Recognition of an Idiomarina N-acetyltransferase by a helical minibinder

A phenylalanine on a helix of the target, an N-acetyltransferase from Idiomarina, offers its aromatic ring to a 78-residue minibinder. The site also includes several basic side chains and a loop bearing a leucine. All effects on binding described here are estimated from computed structures, and none has been tested by experiment.

Target sequence: MSSDTPSRDRVYQVSSNRESASHKLRYVEGSAPDTDECRLCVGSLPQANKSDPLVTVQIAASEDIARLAFFEKQLYDKDAYSSLFFYQALRQWPSGFLTIKSDGKVAGYSLVVPLDGRRATLMSLLVGKSFQGQGLGRVLLEQAINAGQAEEWQELELSVSPDNAPAIKLYKRAGFQSVNTVKDYLGPGEDRLIMRRTL

Starting binder sequence: SPGESGAEILDRAYREAGELAAEFKSLGMPEDATREDFRRALLRNPRLRKKFEEMDKSLSPYFIVEDLLDMMVSENRR

Here is the predicted structure of the unmutated complex.
Amino acid sequence: MSSDTPSRDRVYQVSSNRESASHKLRYVEGSAPDTDECRLCVGSLPQANKSDPLVTVQIAASEDIARLAFFEKQLYDKDAYSSLFFYQALRQWPSGFLTIKSDGKVAGYSLVVPLDGRRATLMSLLVGKSFQGQGLGRVLLEQAINAGQAEEWQELELSVSPDNAPAIKLYKRAGFQSVNTVKDYLGPGEDRLIMRRTL
Amino acid sequence: SPGESGAEILDRAYREAGELAAEFKSLGMPEDATREDFRRALLRNPRLRKKFEEMDKSLSPYFIVEDLLDMMVSENRR
Repeated sequence: MSSDTPSRDRVYQVSSNRESASHKLRYVEGSAPDTDECRLCVGSLPQANKSDPLVTVQIAASEDIARLAFFEKQLYDKDAYSSLFFYQALRQWPSGFLTIKSDGKVAGYSLVVPLDGRRATLMSLLVGKSFQGQGLGRVLLEQAINAGQAEEWQELELSVSPDNAPAIKLYKRAGFQSVNTVKDYLGPGEDRLIMRRTL
Repeated sequence: SPGESGAEILDRAYREAGELAAEFKSLGMPEDATREDFRRALLRNPRLRKKFEEMDKSLSPYFIVEDLLDMMVSENRR
């Protein structure tokens, strides 16, 4: 696992697409087997993936939490956010808690929370391991920025491992700028690059 | 299942995946087995495949097959 194994970062870089209807032709063309009956079989084959899944972004619902907790556990293990954390986040910051779905399946989330009276922080941006490589992180980030603007925050801040080049590139393309590196920000040896974007 | 919290759903998923992984471990599945090793083993073992399919059916609103296989991988390393 490249960037997601050693990292304390909450973000994984992926690419995106939106053409949901075209993927259906792969499963009905010719005498193809009924892949809906063999869910184990489908996952073992490369898809033509000229299909573009329907991608939606919405405020998180409590029904999403089990899968978000799974993504967290899979990627962060002992440092994962718990289901309890997510229930509390949904109660306290619902407008900043977004999920992204791919063909109706929860694929990731972002969490933007108040930092002070003028600024918010992007506390987490996560795309589930099986959904990486589809651009969903960029879509989530764009929608998190839009939500922050709608909440009239003046600035969005985040911290990222200085070694997480894909995340830093994603953030720079979204208008974030590097501010400084803070040594031991998340504990000994856990340096963070601080980035900010005017909203 | 109605009324299950997200924590209960996740705990149940890991418990059921772990039970399946333990059955494969008793059949000689190596500790370092991958997602694809479990996928192939399930396709070759009709009894355990049926158990997986029952688990998948009850959990499919929340997880995809790859998630459940990854839970088996994780539990197999314990």

In the starting model, that phenylalanine, target F70, meets binder L10, Y14, F63, D67 and M71. The loop leucine, target L40, lies against binder L42, L43, F52, V65 and L69. Salt bridges join binder D56 to target R39 and binder D67 to target R67. Each design makes one edit to the incumbent, the best binder so far, and is compared with it.

(1) R49→M, in binder helix 3, is predicted to weaken binding greatly. The arginine only grazes target L40, yet with methionine the model finds no reliable placement for the binder. So slight a contact does not explain so large a loss, although the charge may matter in some indirect way. The starting design remains the incumbent.

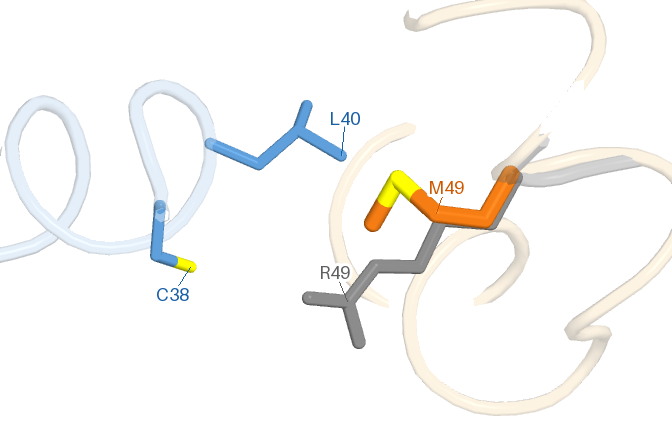
R49→M is laid onto the earlier pose near target C38 and L40, with the old side chain gray, the new one orange and target residues blue. Throughout, dashed lines are the polar contacts of just the one model drawn; a bond that most other predictions lack is treated as absent in the text.

(2) With I64→F, in the binder loop before helix 4, predicted affinity is lower. The isoleucine rests against target R67, whereas the phenylalanine design has no dependable bound arrangement. A bulky, rigid ring may fit poorly beside that arginine, and the edit is dropped.

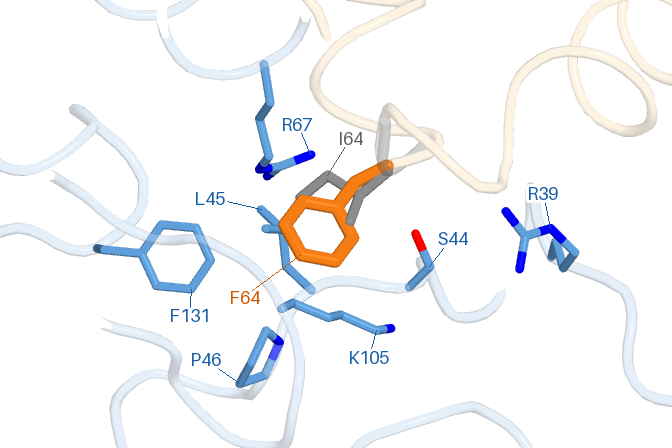
I64→F is shown with nearby target residues, including R39, R67, K105 and F131.

(3) K51→R, in helix 3, is expected to enhance affinity. Neither side chain keeps up a contact with the target, and elsewhere binder L69 loses its packing against target L40, so the contacts do not account for the gain. Arginine preserves the positive charge while offering more hydrogen bond donors, which might help the binder's own fold. This design becomes the incumbent.

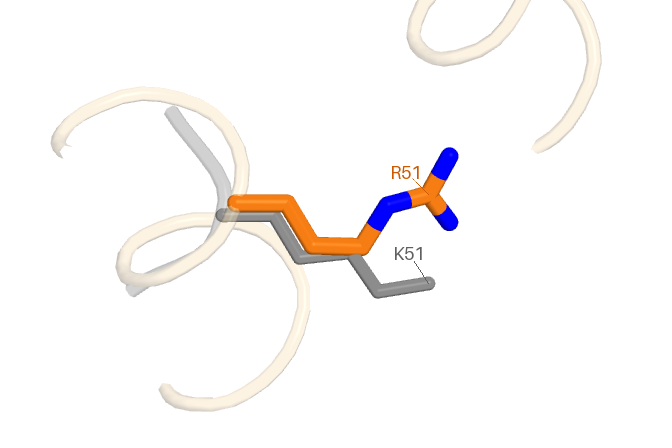
K51→R is shown with no target residue close enough to draw.

(4) D67→V, in helix 4, makes the modelled interaction much weaker. The aspartate forms a salt bridge with target R67 while lying against F70, and the valine design cannot be placed with any certainty. Valine has no charge to offer the arginine, and its branching near the backbone is also a poor match for a helix. Either could contribute, and D67 stays.

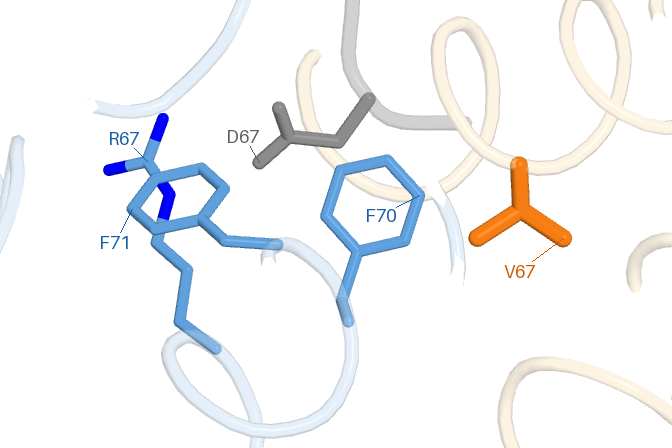
D67→V is overlaid on the earlier pose beside target R67, F70 and F71.

(5) E53→Y, in helix 3, is predicted to be harmful. Glutamate makes only glancing contact with target L40, while tyrosine settles against it. More hydrophobic contact therefore does not guarantee a better design. Accommodating the ring or giving up the charge may cost more than the packing returns, and the incumbent keeps E53.

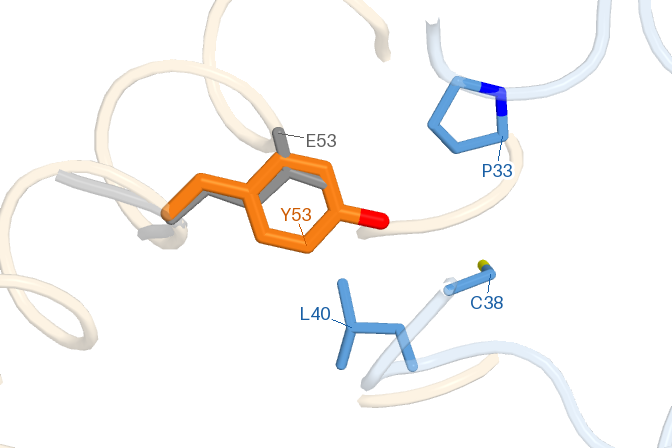
E53→Y appears with target P33, C38 and L40, the old binder being laid onto the new pose.

(6) For D67→F, in helix 4, predicted affinity is far lower. A phenyl ring could in principle pair with target F70, but it cannot replace the salt bridge to target R67, and no well-defined complex emerges. Since a small and a large hydrophobic side chain fare alike here, the missing carboxylate is the likeliest common cause. The edit is discarded.

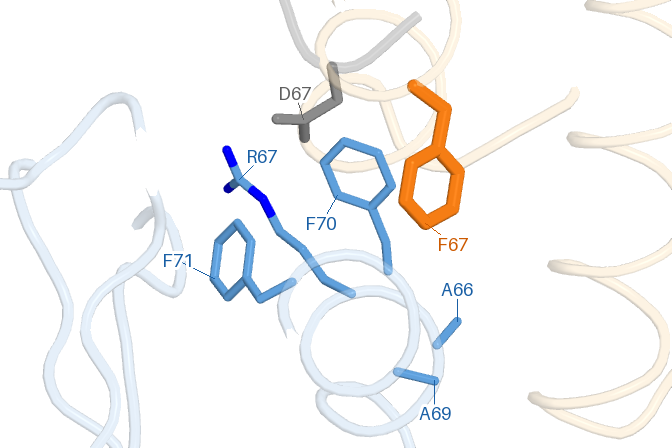
D67→F is set on the earlier pose among target residues including R67, F70 and F71.

(7) L10→V, in helix 1, is expected to reduce affinity sharply. Leucine reaches target A69 and F70, whereas the shorter valine meets A66 instead. Both side chains are hydrophobic, so the difference probably lies in length and shape: this position seems to need enough reach to cover the target's ring. L10 is retained.

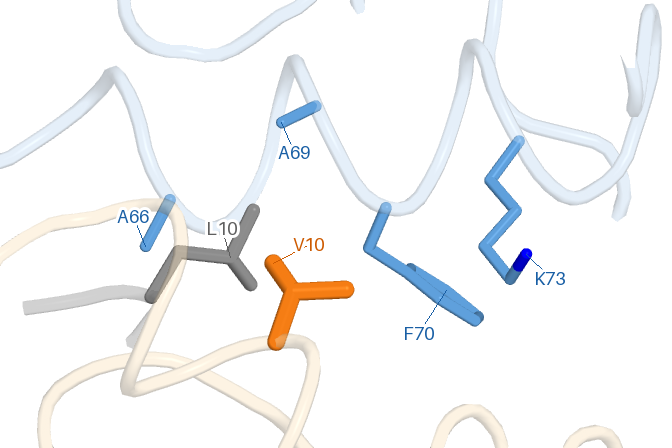
L10→V is shown facing target A66, A69, F70 and K73.

(8) Y62→R, in the loop before helix 4, leaves predicted affinity about the same. Tyrosine leans on target A66, while arginine only brushes E63, A66 and R67, forming no salt bridge with the glutamate. The aromatic ring thus appears dispensable, at least when a long, flexible side chain takes its place. With nothing gained, the incumbent stands.

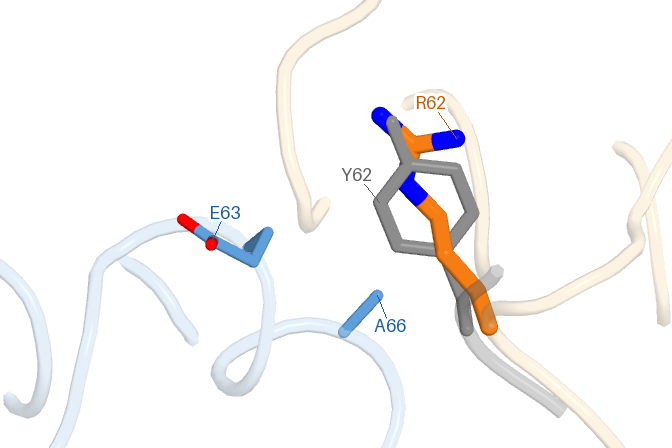
Y62→R is shown next to target E63 and A66.

(9) After R49→L, in helix 3, the modelled interaction gets weaker. In the present incumbent the arginine sits against target L40, which the leucine scarcely reaches. Methionine and leucine have now both fallen short, suggesting that a hydrophobic side chain cannot replace arginine's combination of length and charge, even beside a target leucine. R49 stays.

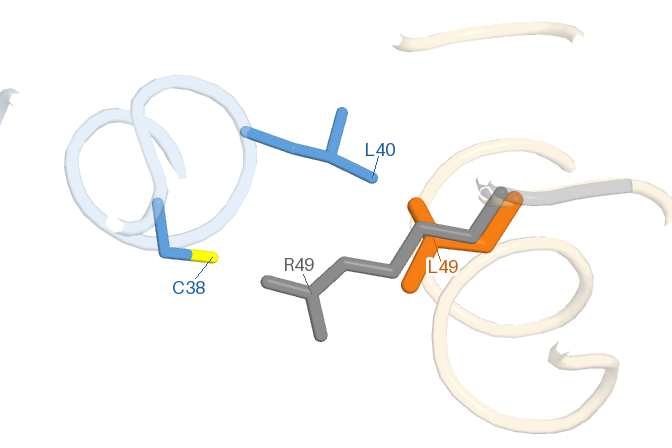
R49→L is drawn alongside target C38 and L40.

(10) D70→E, in helix 4, is predicted to weaken binding. Aspartate forms a hydrogen bond with target Q74, while glutamate lies against target F70 instead. The incumbent's hydrogen bond from binder R35 to target S130 also disappears. Because the charge is unchanged, the likely fault is geometric, with the extra methylene carrying the carboxylate away from its partner. The edit is not kept.

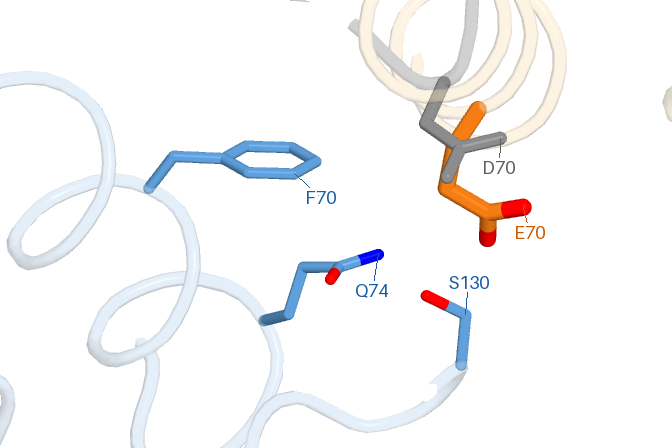
Binder edit D70→E is shown with target F70, Q74 and S130.

(11) R39→Y, in binder helix 2, is predicted to be very harmful. The arginine donates a hydrogen bond to the backbone of target L40, and with tyrosine the binder's position becomes uncertain. A flexible side chain ending in several donors is well suited to finding a carbonyl on a loop, and a stiff phenol probably cannot reproduce that geometry. The binder keeps its arginine.

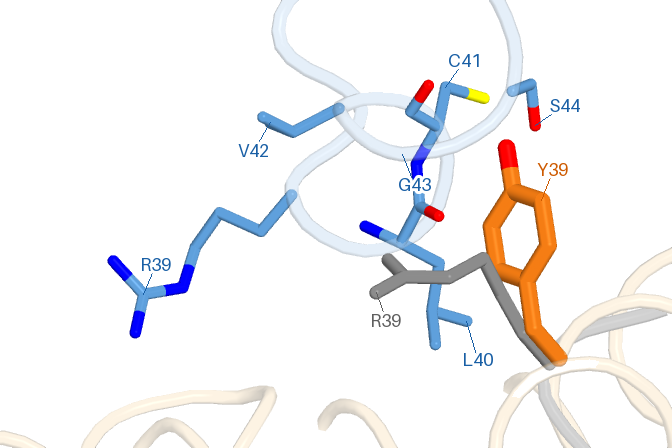
Binder edit R39→Y is laid onto the earlier pose beside the target stretch from R39 to S44.

(12) Y62→I, in the loop before helix 4, lowers predicted affinity greatly. Where tyrosine contacts target A66, isoleucine yields no trustworthy complex to inspect. Loss of the ring is an insufficient explanation, because arginine is tolerated here. Unlike either of those residues, isoleucine branches at its beta carbon, which may disturb the loop that also carries binder F63. Y62 remains.

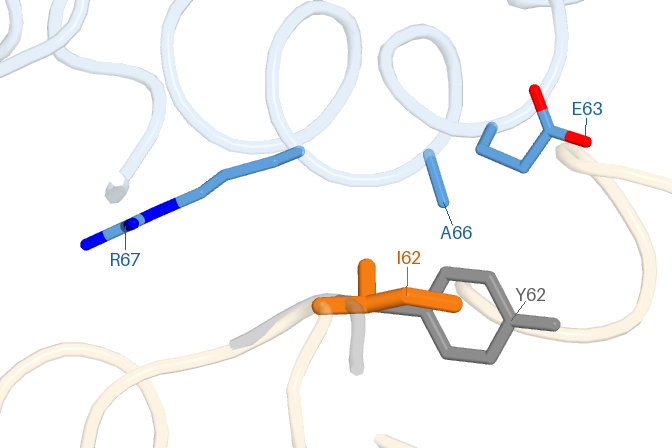
Y62→I is overlaid on the earlier pose near target E63, A66 and R67.

(13) With Y14→R, in helix 1, the modelled interaction gets far weaker. Tyrosine lies across target F70 and K73. Arginine still touches K73, but it gives up F70 and brings a positive charge close to the lysine's own. Binder A7 also loses its backbone hydrogen bond to target S83, while binder L69 regains contact with target L40. Repulsion and lost aromatic packing plausibly act together, and the edit is rejected.

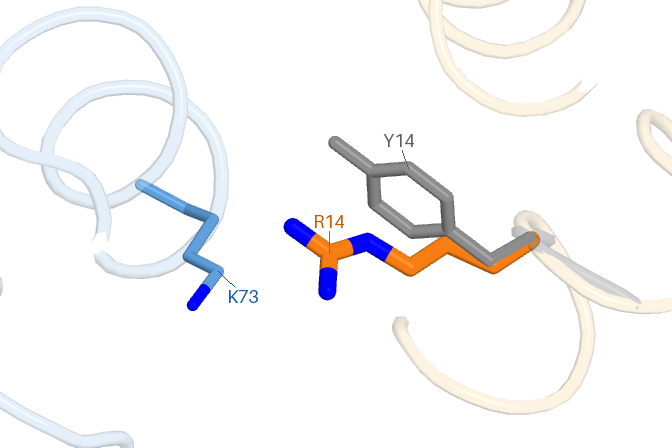
Y14→R appears beside target K73, with the old binder laid onto the new pose.

(14) I64→E, in the loop before helix 4, is predicted to strengthen binding. The incumbent's isoleucine contacts target R67 and K105; glutamate preserves that packing and adds a salt bridge to K105. The gain comes despite loss of the hydrogen bond between binder R35 and target S130. Set beside the phenylalanine design, this suggests that the basic patch rewards complementary charge over hydrophobic bulk. The new incumbent carries R51 and E64.

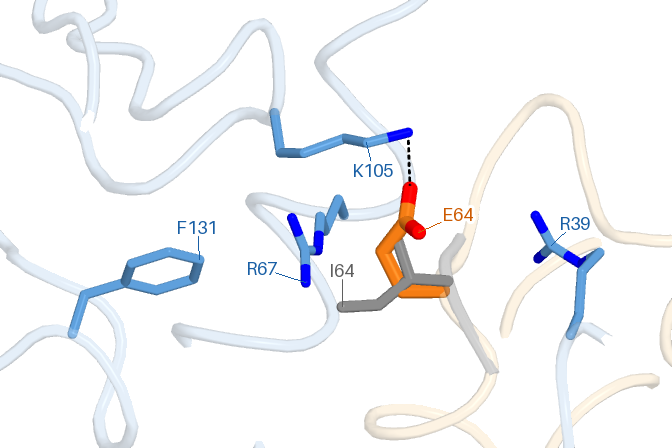
I64→E is shown amid target R39, R67, K105 and F131.

(15) For G6→A, in helix 1, predicted affinity is higher. In the incumbent, glycine makes a backbone hydrogen bond to target S83. Alanine bonds through its backbone to target Y87 instead and nestles against I65, A66 and Y87. Elsewhere, binder R35 recovers its hydrogen bond to target S130, and binder R39 loses packing against target L40. The added methyl probably fills a small hydrophobic space and may also steady the helix. The edit is carried forward.

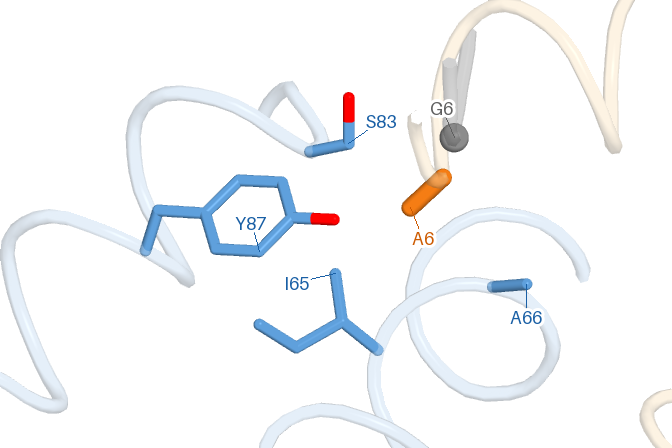
G6→A is drawn with target I65, A66, S83 and Y87.

(16) E53→D, in helix 3, is predicted to be harmless but brings no clear benefit. Either acid only skims target L40, and a new contact between binder R39 and target G43 makes no evident difference. Shortening this side chain while keeping its charge seems easier to accommodate than replacing it with tyrosine. The incumbent is unchanged.

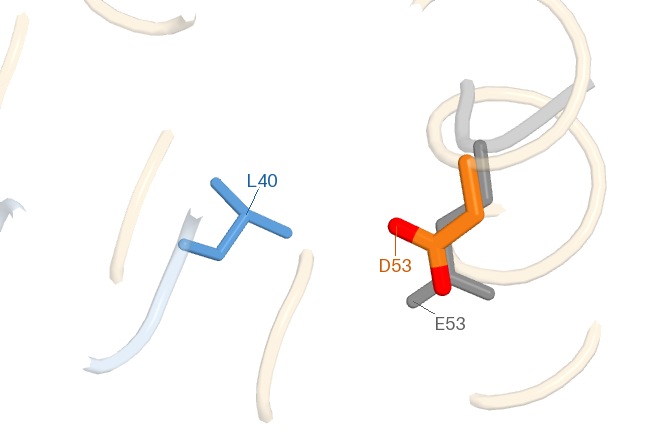
E53→D is shown near target L40.

The best design overall is design 15, which combines K51→R, I64→E and G6→A. Its predicted affinity is far higher than that of the starting binder, and its interface is modelled with confidence. In this complex, binder E64 forms salt bridges with target R39 as well as K105.

Final binder sequence: SPGESAAEILDRAYREAGELAAEFKSLGMPEDATREDFRRALLRNPRLRKRFEEMDKSLSPYFEVEDLLDMMVSENRR

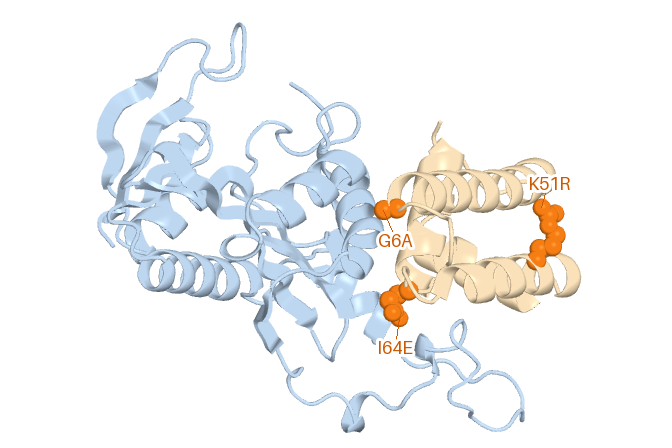
The whole final complex is shown with the target pale blue, the binder pale orange and the side chains that differ from the start as orange spheres.

The predictions favor a binder that covers target F70 and L40 with well-fitted nonpolar surface. Around F70, this means leucine's reach at binder position 10 and an aromatic ring at 14, supported by F63 and M71. Binder L42, L43, F52 and V65 pack around L40, although these and the supporting residues are not tested by any edit. Alanine is preferred to glycine at position 6, facing target I65, A66 and Y87.

Around that packing, the predictions favor precisely placed polar groups: aspartate at binder position 67 for target R67, glutamate at 64 for target K105 and R39, the shorter acid at 70 for target Q74, and arginine at 39 for the backbone of target L40. Arginine is also preferred at binder positions 49 and 51, for reasons the contacts leave unclear. The changes to avoid are hydrophobic replacements for the charged contacts, a positive charge beside target K73, aromatic bulk at binder positions 53 and 64, and a beta-branched isoleucine at 62.